The target was ADP-ribosyl cyclase/cyclic ADP-ribose hydrolase from Vitis vinifera.

Target sequence: MASSTQKPSSSSSTLIRKYNFDVFLSFRDDQLERGEEIKSKLLKTIEESRISIVVFSKDYAQSKWCLDELTKIMECREEMEQTVFPVFYHVDPSDVRKQARSFGEAFSIHERKVDEKKVQRWKDSMTKASDLSGFHVNDG

Starting minibinder: QSEAEAKRELAEKFKERYEKLMKDHKNLSELVEILARALYKYAVKIVEKSGDRELGEALMGVLERMVEEEVKKQ

All structures and binding outcomes here were predicted by computer, and none was measured in an experiment.

## Round 1: position 35

In this binder, mutating L to K at position 35 reduced predicted binding. Neither the variant nor the parent (the best design so far, here the starting sequence) settled into a reliable pose, so no particular contact could explain the drop. The second helix kept its L35.

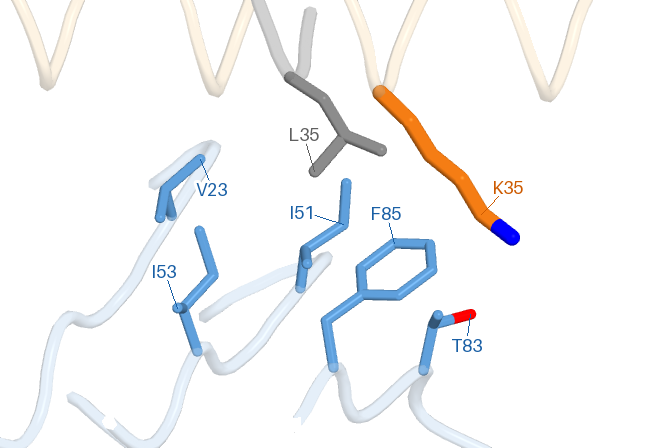
L to K at position 35 near target V23, I51, I53, T83 and F85, with the old side chain gray, the new one orange and target residues blue. Each close-up shows one of several predicted models, with close polar atoms joined by dashes; the text follows the consensus of the predictions, so the two can differ.

## Round 2: position 32

Carrying V to T at position 32, the binder formed a predicted interaction that roughly matched the parent's. Threonine has much the same shape as valine but adds a hydroxyl, and this second-helix side chain found no lasting partner on the target. The mutation was not kept.

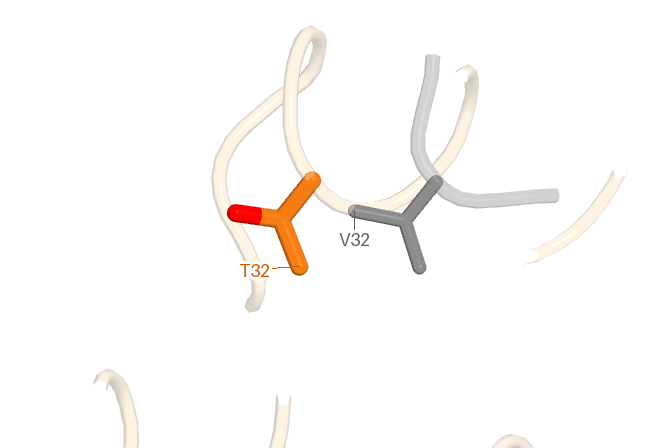
V to T at position 32, with no target residue close enough to draw.

## Round 3: position 35

Versus the parent, the variant with L to G at position 35 was predicted to bind about equally well. The pose was uncertain with or without the side chain, so the tie said little about what leucine could contribute in a well-docked binder. The parent stayed.

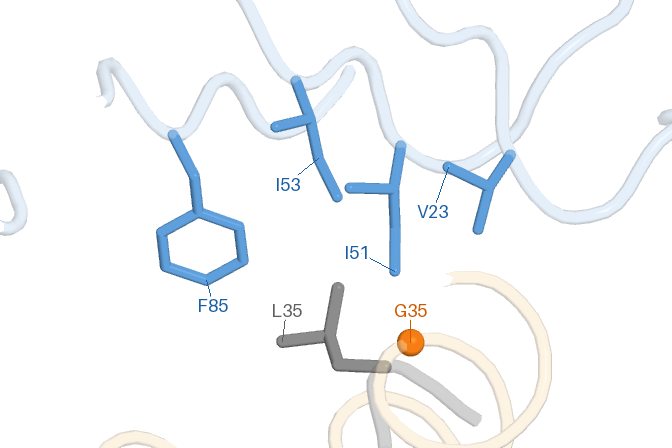
L to G at position 35, with target V23, I51, I53 and F85.

## Round 4: positions 30, 49 and 59

Between the parent and a variant with E to P at position 30, K to Y at position 49 and L to K at position 59, the better predicted binder was the parent. Neither docked convincingly. Proline can disrupt the second helix, and lysine is a poor substitute for a hydrophobic residue in the third, but the mutations could not be judged separately. All were dropped.

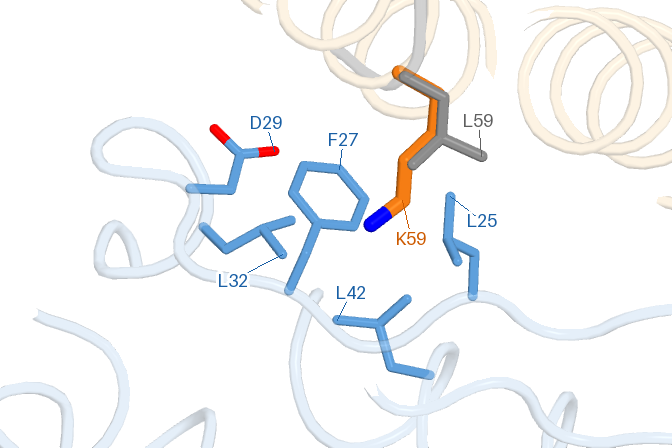
L to K at position 59 near target L25, F27, D29, L32 and L42, with the old binder laid onto the new pose.

## Round 5: positions 35, 55 and 66

The binder was modified by L to M at position 35, L to I at position 55 and M to S at position 66, and its predicted affinity fell. These changes reshaped or removed hydrophobic side chains on the second and third helices. With no dependable pose on either side, contacts offered no explanation, and the starting sequence remained the parent.

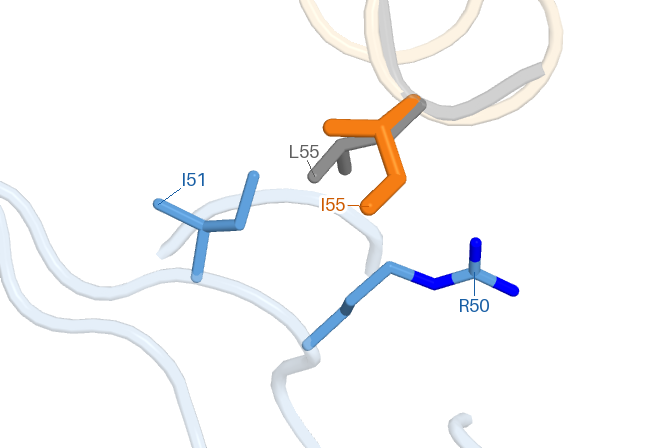
L to I at position 55 near target R50 and I51, with the old binder laid onto the new pose.

## Round 6: position 31

Mutating L to E at position 31 greatly boosted predicted binding. The parent had lacked a reliable pose, whereas the variant docked with E31, on the second helix, just grazing target I51 and T83.

Such light contact hardly explained so large a gain. One possibility is that a charged residue suited the edge of the interface better than leucine, helping the binder settle on one orientation. This variant became the parent.

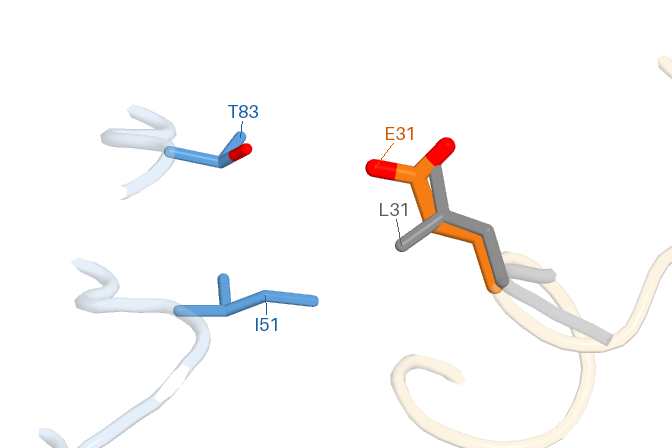
L to E at position 31, with target I51 and T83.

## Round 7: position 50

With S to N at position 50, the binder formed a stronger predicted interaction than the parent did. Serine, at the end of the second helix, had only brushed target D29 and Q31. Asparagine hydrogen-bonded to D29 and packed against Q31, so its longer reach and amide group probably suited this polar loop. Elsewhere, binder R37 gained a salt bridge to target D22. N50 was carried forward.

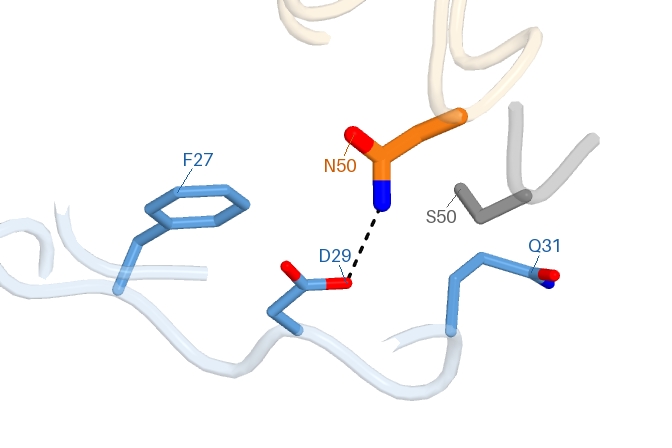
S to N at position 50, with target F27, D29 and Q31.

## Round 8: position 49

Compared with the parent, the variant with K to E at position 49 was predicted to be a much weaker binder. Lysine had made only glancing contact with target M1, and glutamate held no contact, a difference too small to explain the result. The reversed charge may have been unwelcome, since neighboring N50 faced an acidic target loop. K49 stayed.

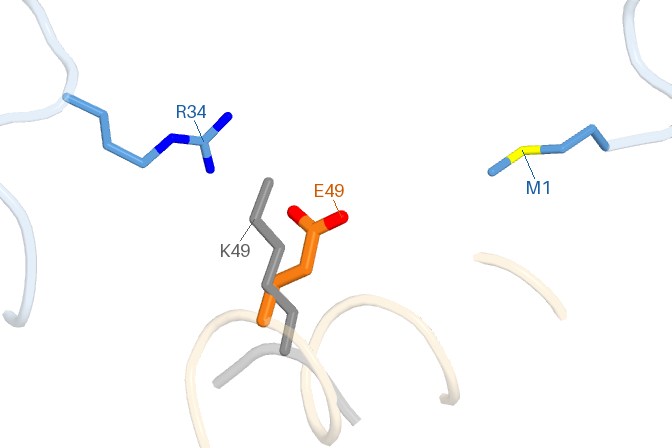
K to E at position 49, with target M1 and R34.

## Round 9: positions 42, 48 and 70

Of the parent and a variant with Y to K at position 42, E to L at position 48 and E to Y at position 70, the parent was by far the better predicted binder. The variant no longer had a reliable pose.

Binder Y42, in the second helix, had hydrogen-bonded to the backbone of target S3, S4, V23 and L25 and packed on S3 and L25. Neither glutamate had engaged the target consistently. That made position 42 the leading suspect, though this round did not isolate it. Nothing was kept.

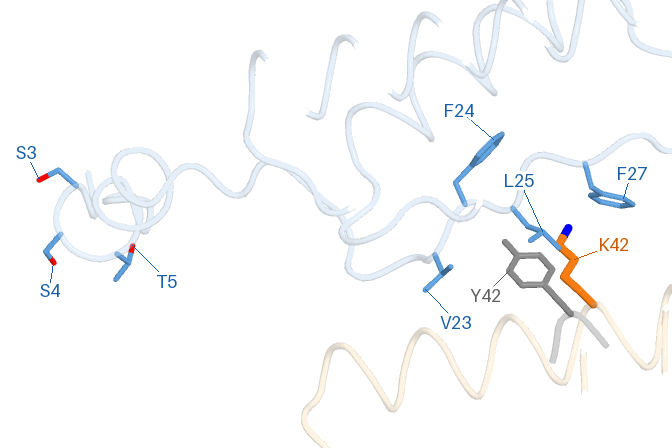
Y to K at position 42, with target S3, S4, V23, F24, L25 and F27.

## Round 10: positions 42, 45 and 70

The next variant combined Y to K at position 42, K to E at position 45 and E to Y at position 70, and its predicted affinity fell sharply. Docking again became uncertain. Besides the tyrosine, this set removed binder K45, which had packed on target M1 and S3 and hydrogen-bonded to S3. Either loss could have loosened the second helix's hold. The parent was unchanged.

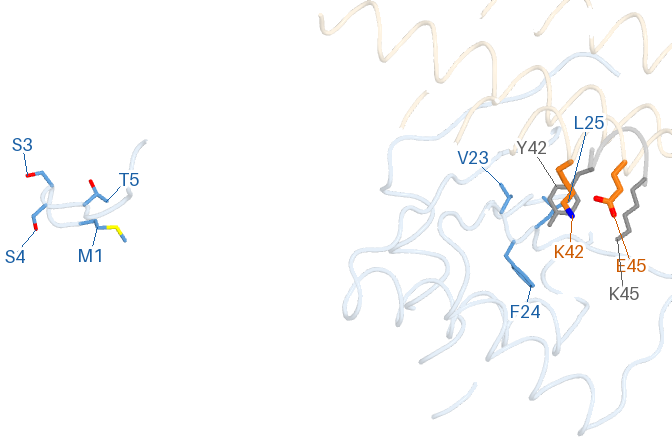
Y to K at position 42 and K to E at position 45, with target M1, S3, S4, V23 and L25.

## Round 11: positions 42, 49 and 66

Together, Y to K at position 42, K to R at position 49 and M to N at position 66 greatly reduced predicted binding. This time a pose survived. Binder K42 packed on target L25 but made none of the tyrosine's backbone hydrogen bonds. R49 skimmed target Q31, and N66 packed on target F135 as methionine had.

Binder I46 picked up packing on target L25, while the salt bridge from binder R37 to target D22 disappeared. The set was discarded.

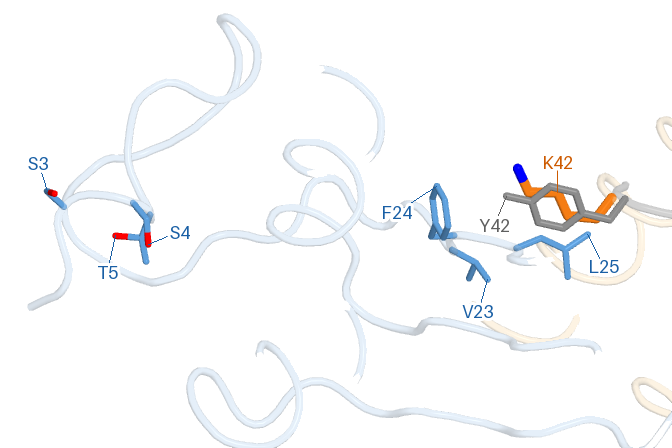
Y to K at position 42, with target S3, S4, T5, V23, F24 and L25.

## Round 12: position 45

Carrying only K to E at position 45, the binder formed a far weaker predicted interaction than the parent. Glutamate kept neither the packing on target M1 and S3 nor the hydrogen bond to S3, and binder R37 lost its salt bridge to target D22. Lysine's long chain and hydrogen-bond donor probably suited the target's N-terminus in a way a shorter acid could not. K45 was retained.

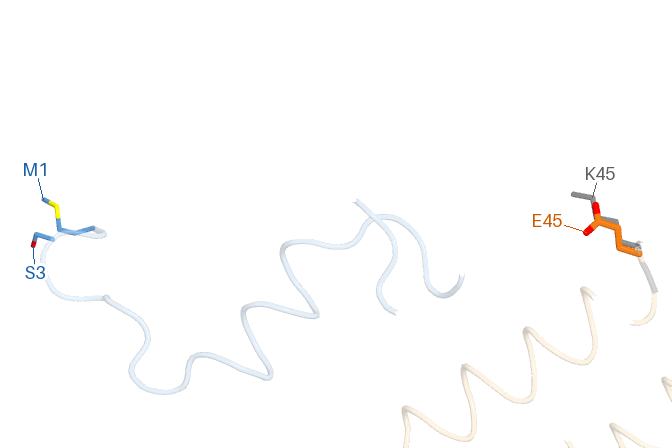
K to E at position 45, with target M1 and S3.

## Round 13: position 42

Against the parent, the variant with Y to K at position 42 alone was predicted to bind much more weakly. Lysine packed on target V23, but the backbone hydrogen bonds vanished and the pose shifted. Binder L35 moved from target I53 to R50, binder A58 left target V137, and binder R37 parted from target D22. New contacts, a salt bridge from binder E31 to target R50 and packing of binder L55 on target V55, did not compensate.

Tyrosine's rigid ring and hydroxyl apparently held the helix in register on the target strand. Its loss could by itself have accounted for rounds 9 to 11. Y42 stayed.

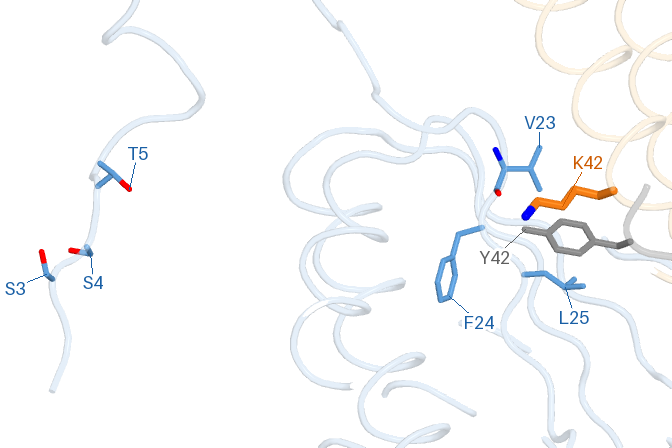
Y to K at position 42, with target S3, S4, T5, V23, F24 and L25.

## Round 14: positions 53, 63 and 66

Between the parent and a variant with R to F at position 53, L to A at position 63 and M to N at position 66, the better predicted binder was the variant. All three sit in the third helix. Positions 53 and 63 had no persistent target contact before or after, while N66 packed on target F85 as well as F135, which methionine had already reached. Binder I34 also gained packing on target R50.

The smaller side chains may have let the helices settle differently, but no single mutation could be credited. All three entered the new parent.

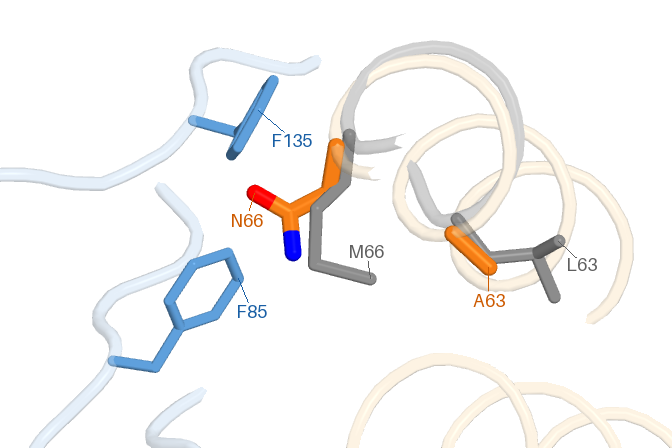
M to N at position 66 and L to A at position 63, with target F85 and F135.

## Round 15: positions 38, 49 and 70

The binder received A to G at position 38, K to R at position 49 and E to Y at position 70, and its predicted affinity rose. Alanine had packed on target V23, which glycine only grazed. Arginine brushed target Q31 as lysine had, and position 70 still had no stable contact.

The added contacts lay elsewhere: binder E31 hydrogen-bonded to target T83, binder I34 packed on target I51, and binder Y42 packed on target F24. Removing the methyl at position 38 may have let the second helix sit closer, though this was not tested alone. All three were carried forward.

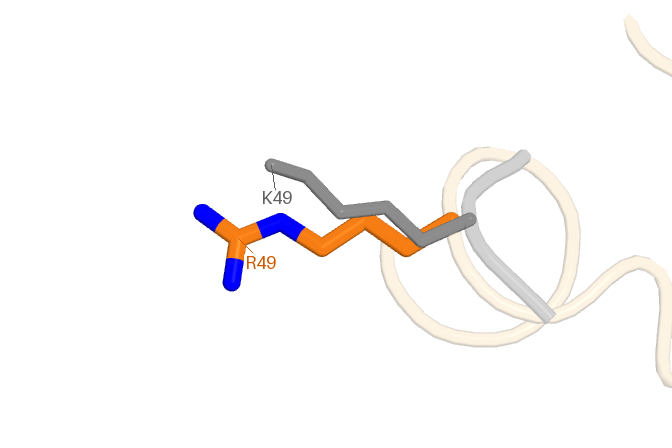
K to R at position 49, with no target residue close enough to draw.

## Round 16: positions 55, 65 and 66

In this binder, L to V at position 55, R to K at position 65 and N to I at position 66 sharply reduced predicted binding. No reliable pose remained.

All three third-helix residues had been in contact. Binder L55 had packed on target F27 and Y89, with a backbone hydrogen bond to Y89. R65 had packed on target F135 and hydrogen-bonded to the backbone of H136, and N66 had lain against F85 and F135. Valine and lysine may have fallen short, and β-branched valine and isoleucine may have fitted the helix less well. The causes could not be separated, and the parent stood.

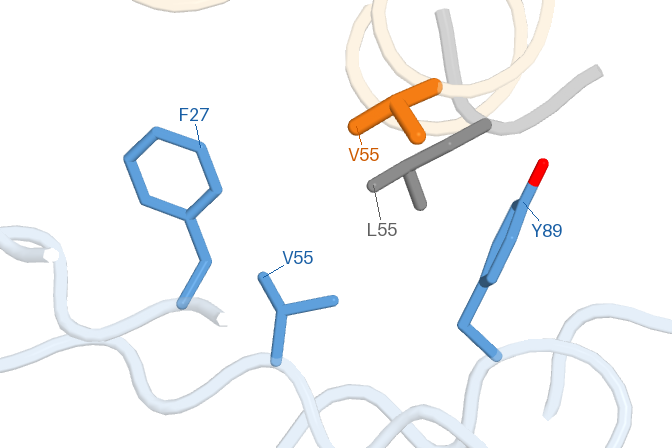
L to V at position 55, with target F27, V55 and Y89.

## Round 17: positions 38, 49 and 52

Carrying G to Y at position 38, R to L at position 49 and D to Y at position 52, the binder formed a weaker predicted interaction than the parent. Binder Y38 went beyond glycine's light touch on target V23, packing on D22 and V23 and hydrogen-bonding to D22. In the binder's loop, D52 had grazed target Y89, whereas Y52 packed on F27 and hydrogen-bonded to D30, including its backbone. L49 lost arginine's faint contact with target Q31.

Meanwhile, binder E31 lost its hydrogen bond to target T83, and binder I34 and R37 both lost target D22. The bulky Y38 may have displaced these neighbors, so that new contacts came at the expense of existing ones. The set was not kept.

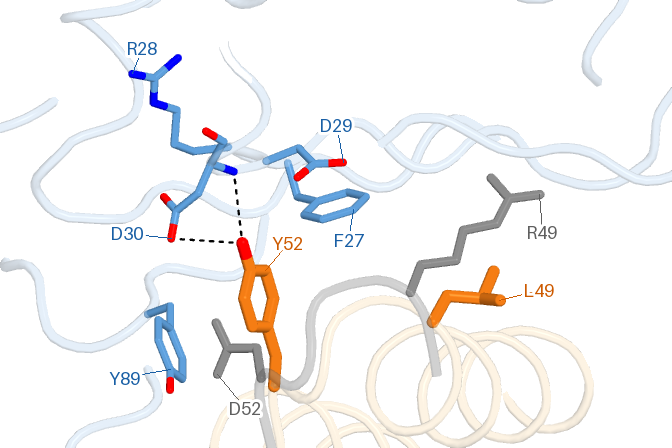
D to Y at position 52 and R to L at position 49, with target F27, R28, D29, D30 and Y89.

## The resulting design and what the target favored

The best design came from round 15 and combined the mutations of rounds 6, 7, 14 and 15. It had a confident modelled interface and was predicted to bind far better than the start.

Final sequence: QSEAEAKRELAEKFKERYEKLMKDHKNLSEEVEILARGLYKYAVKIVERNGDFELGEALMGVAERNVEEYVKKQ

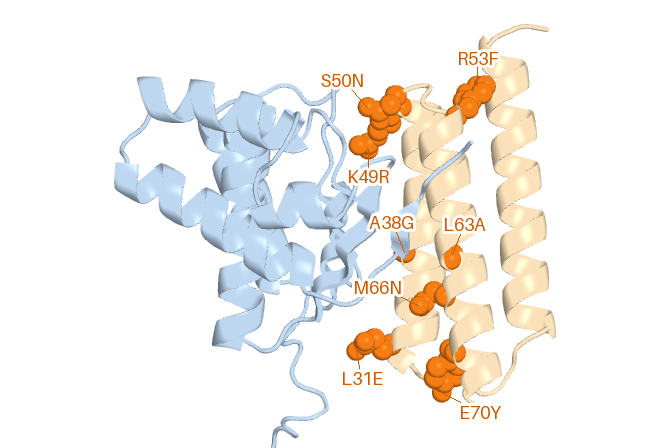
The whole final complex, with the target pale blue, the binder pale orange and side chains that differ from the start as orange spheres.

The predictions favored two helices laid across the target's hydrophobic strands. On the second helix, tyrosine at position 42 packed on target V23, F24 and L25 and hydrogen-bonded to their strand's backbone. Aliphatic residues surrounded it: binder I34, L35 and L39 covered target I51, I53 and F85, and binder I46 met target F27. On the third helix, binder L55, A58 and V62 covered target F27, Y89, V137, F85 and F135, with binder R65, N66 and E69 also lying against F135.

Around that core, the predictions favored matched polar groups. Binder E31 reached target T83, and binder N50 reached target D29 and D30. Salt bridges joined binder E30 to target R50 and binder R37 to target D22, while binder E54 and R65 hydrogen-bonded to target H90 and the H136 backbone, respectively. Of these residues, only E31 and N50 were introduced and supported by single mutations.

The clearest things to avoid were lysine at position 42 and glutamate at positions 45 or 49, where basic residues fared better despite having no firm contact in the final model. More tentatively, since the evidence came from combined mutations, the predictions favored keeping position 38 small and leaving L55, R65 and N66 intact.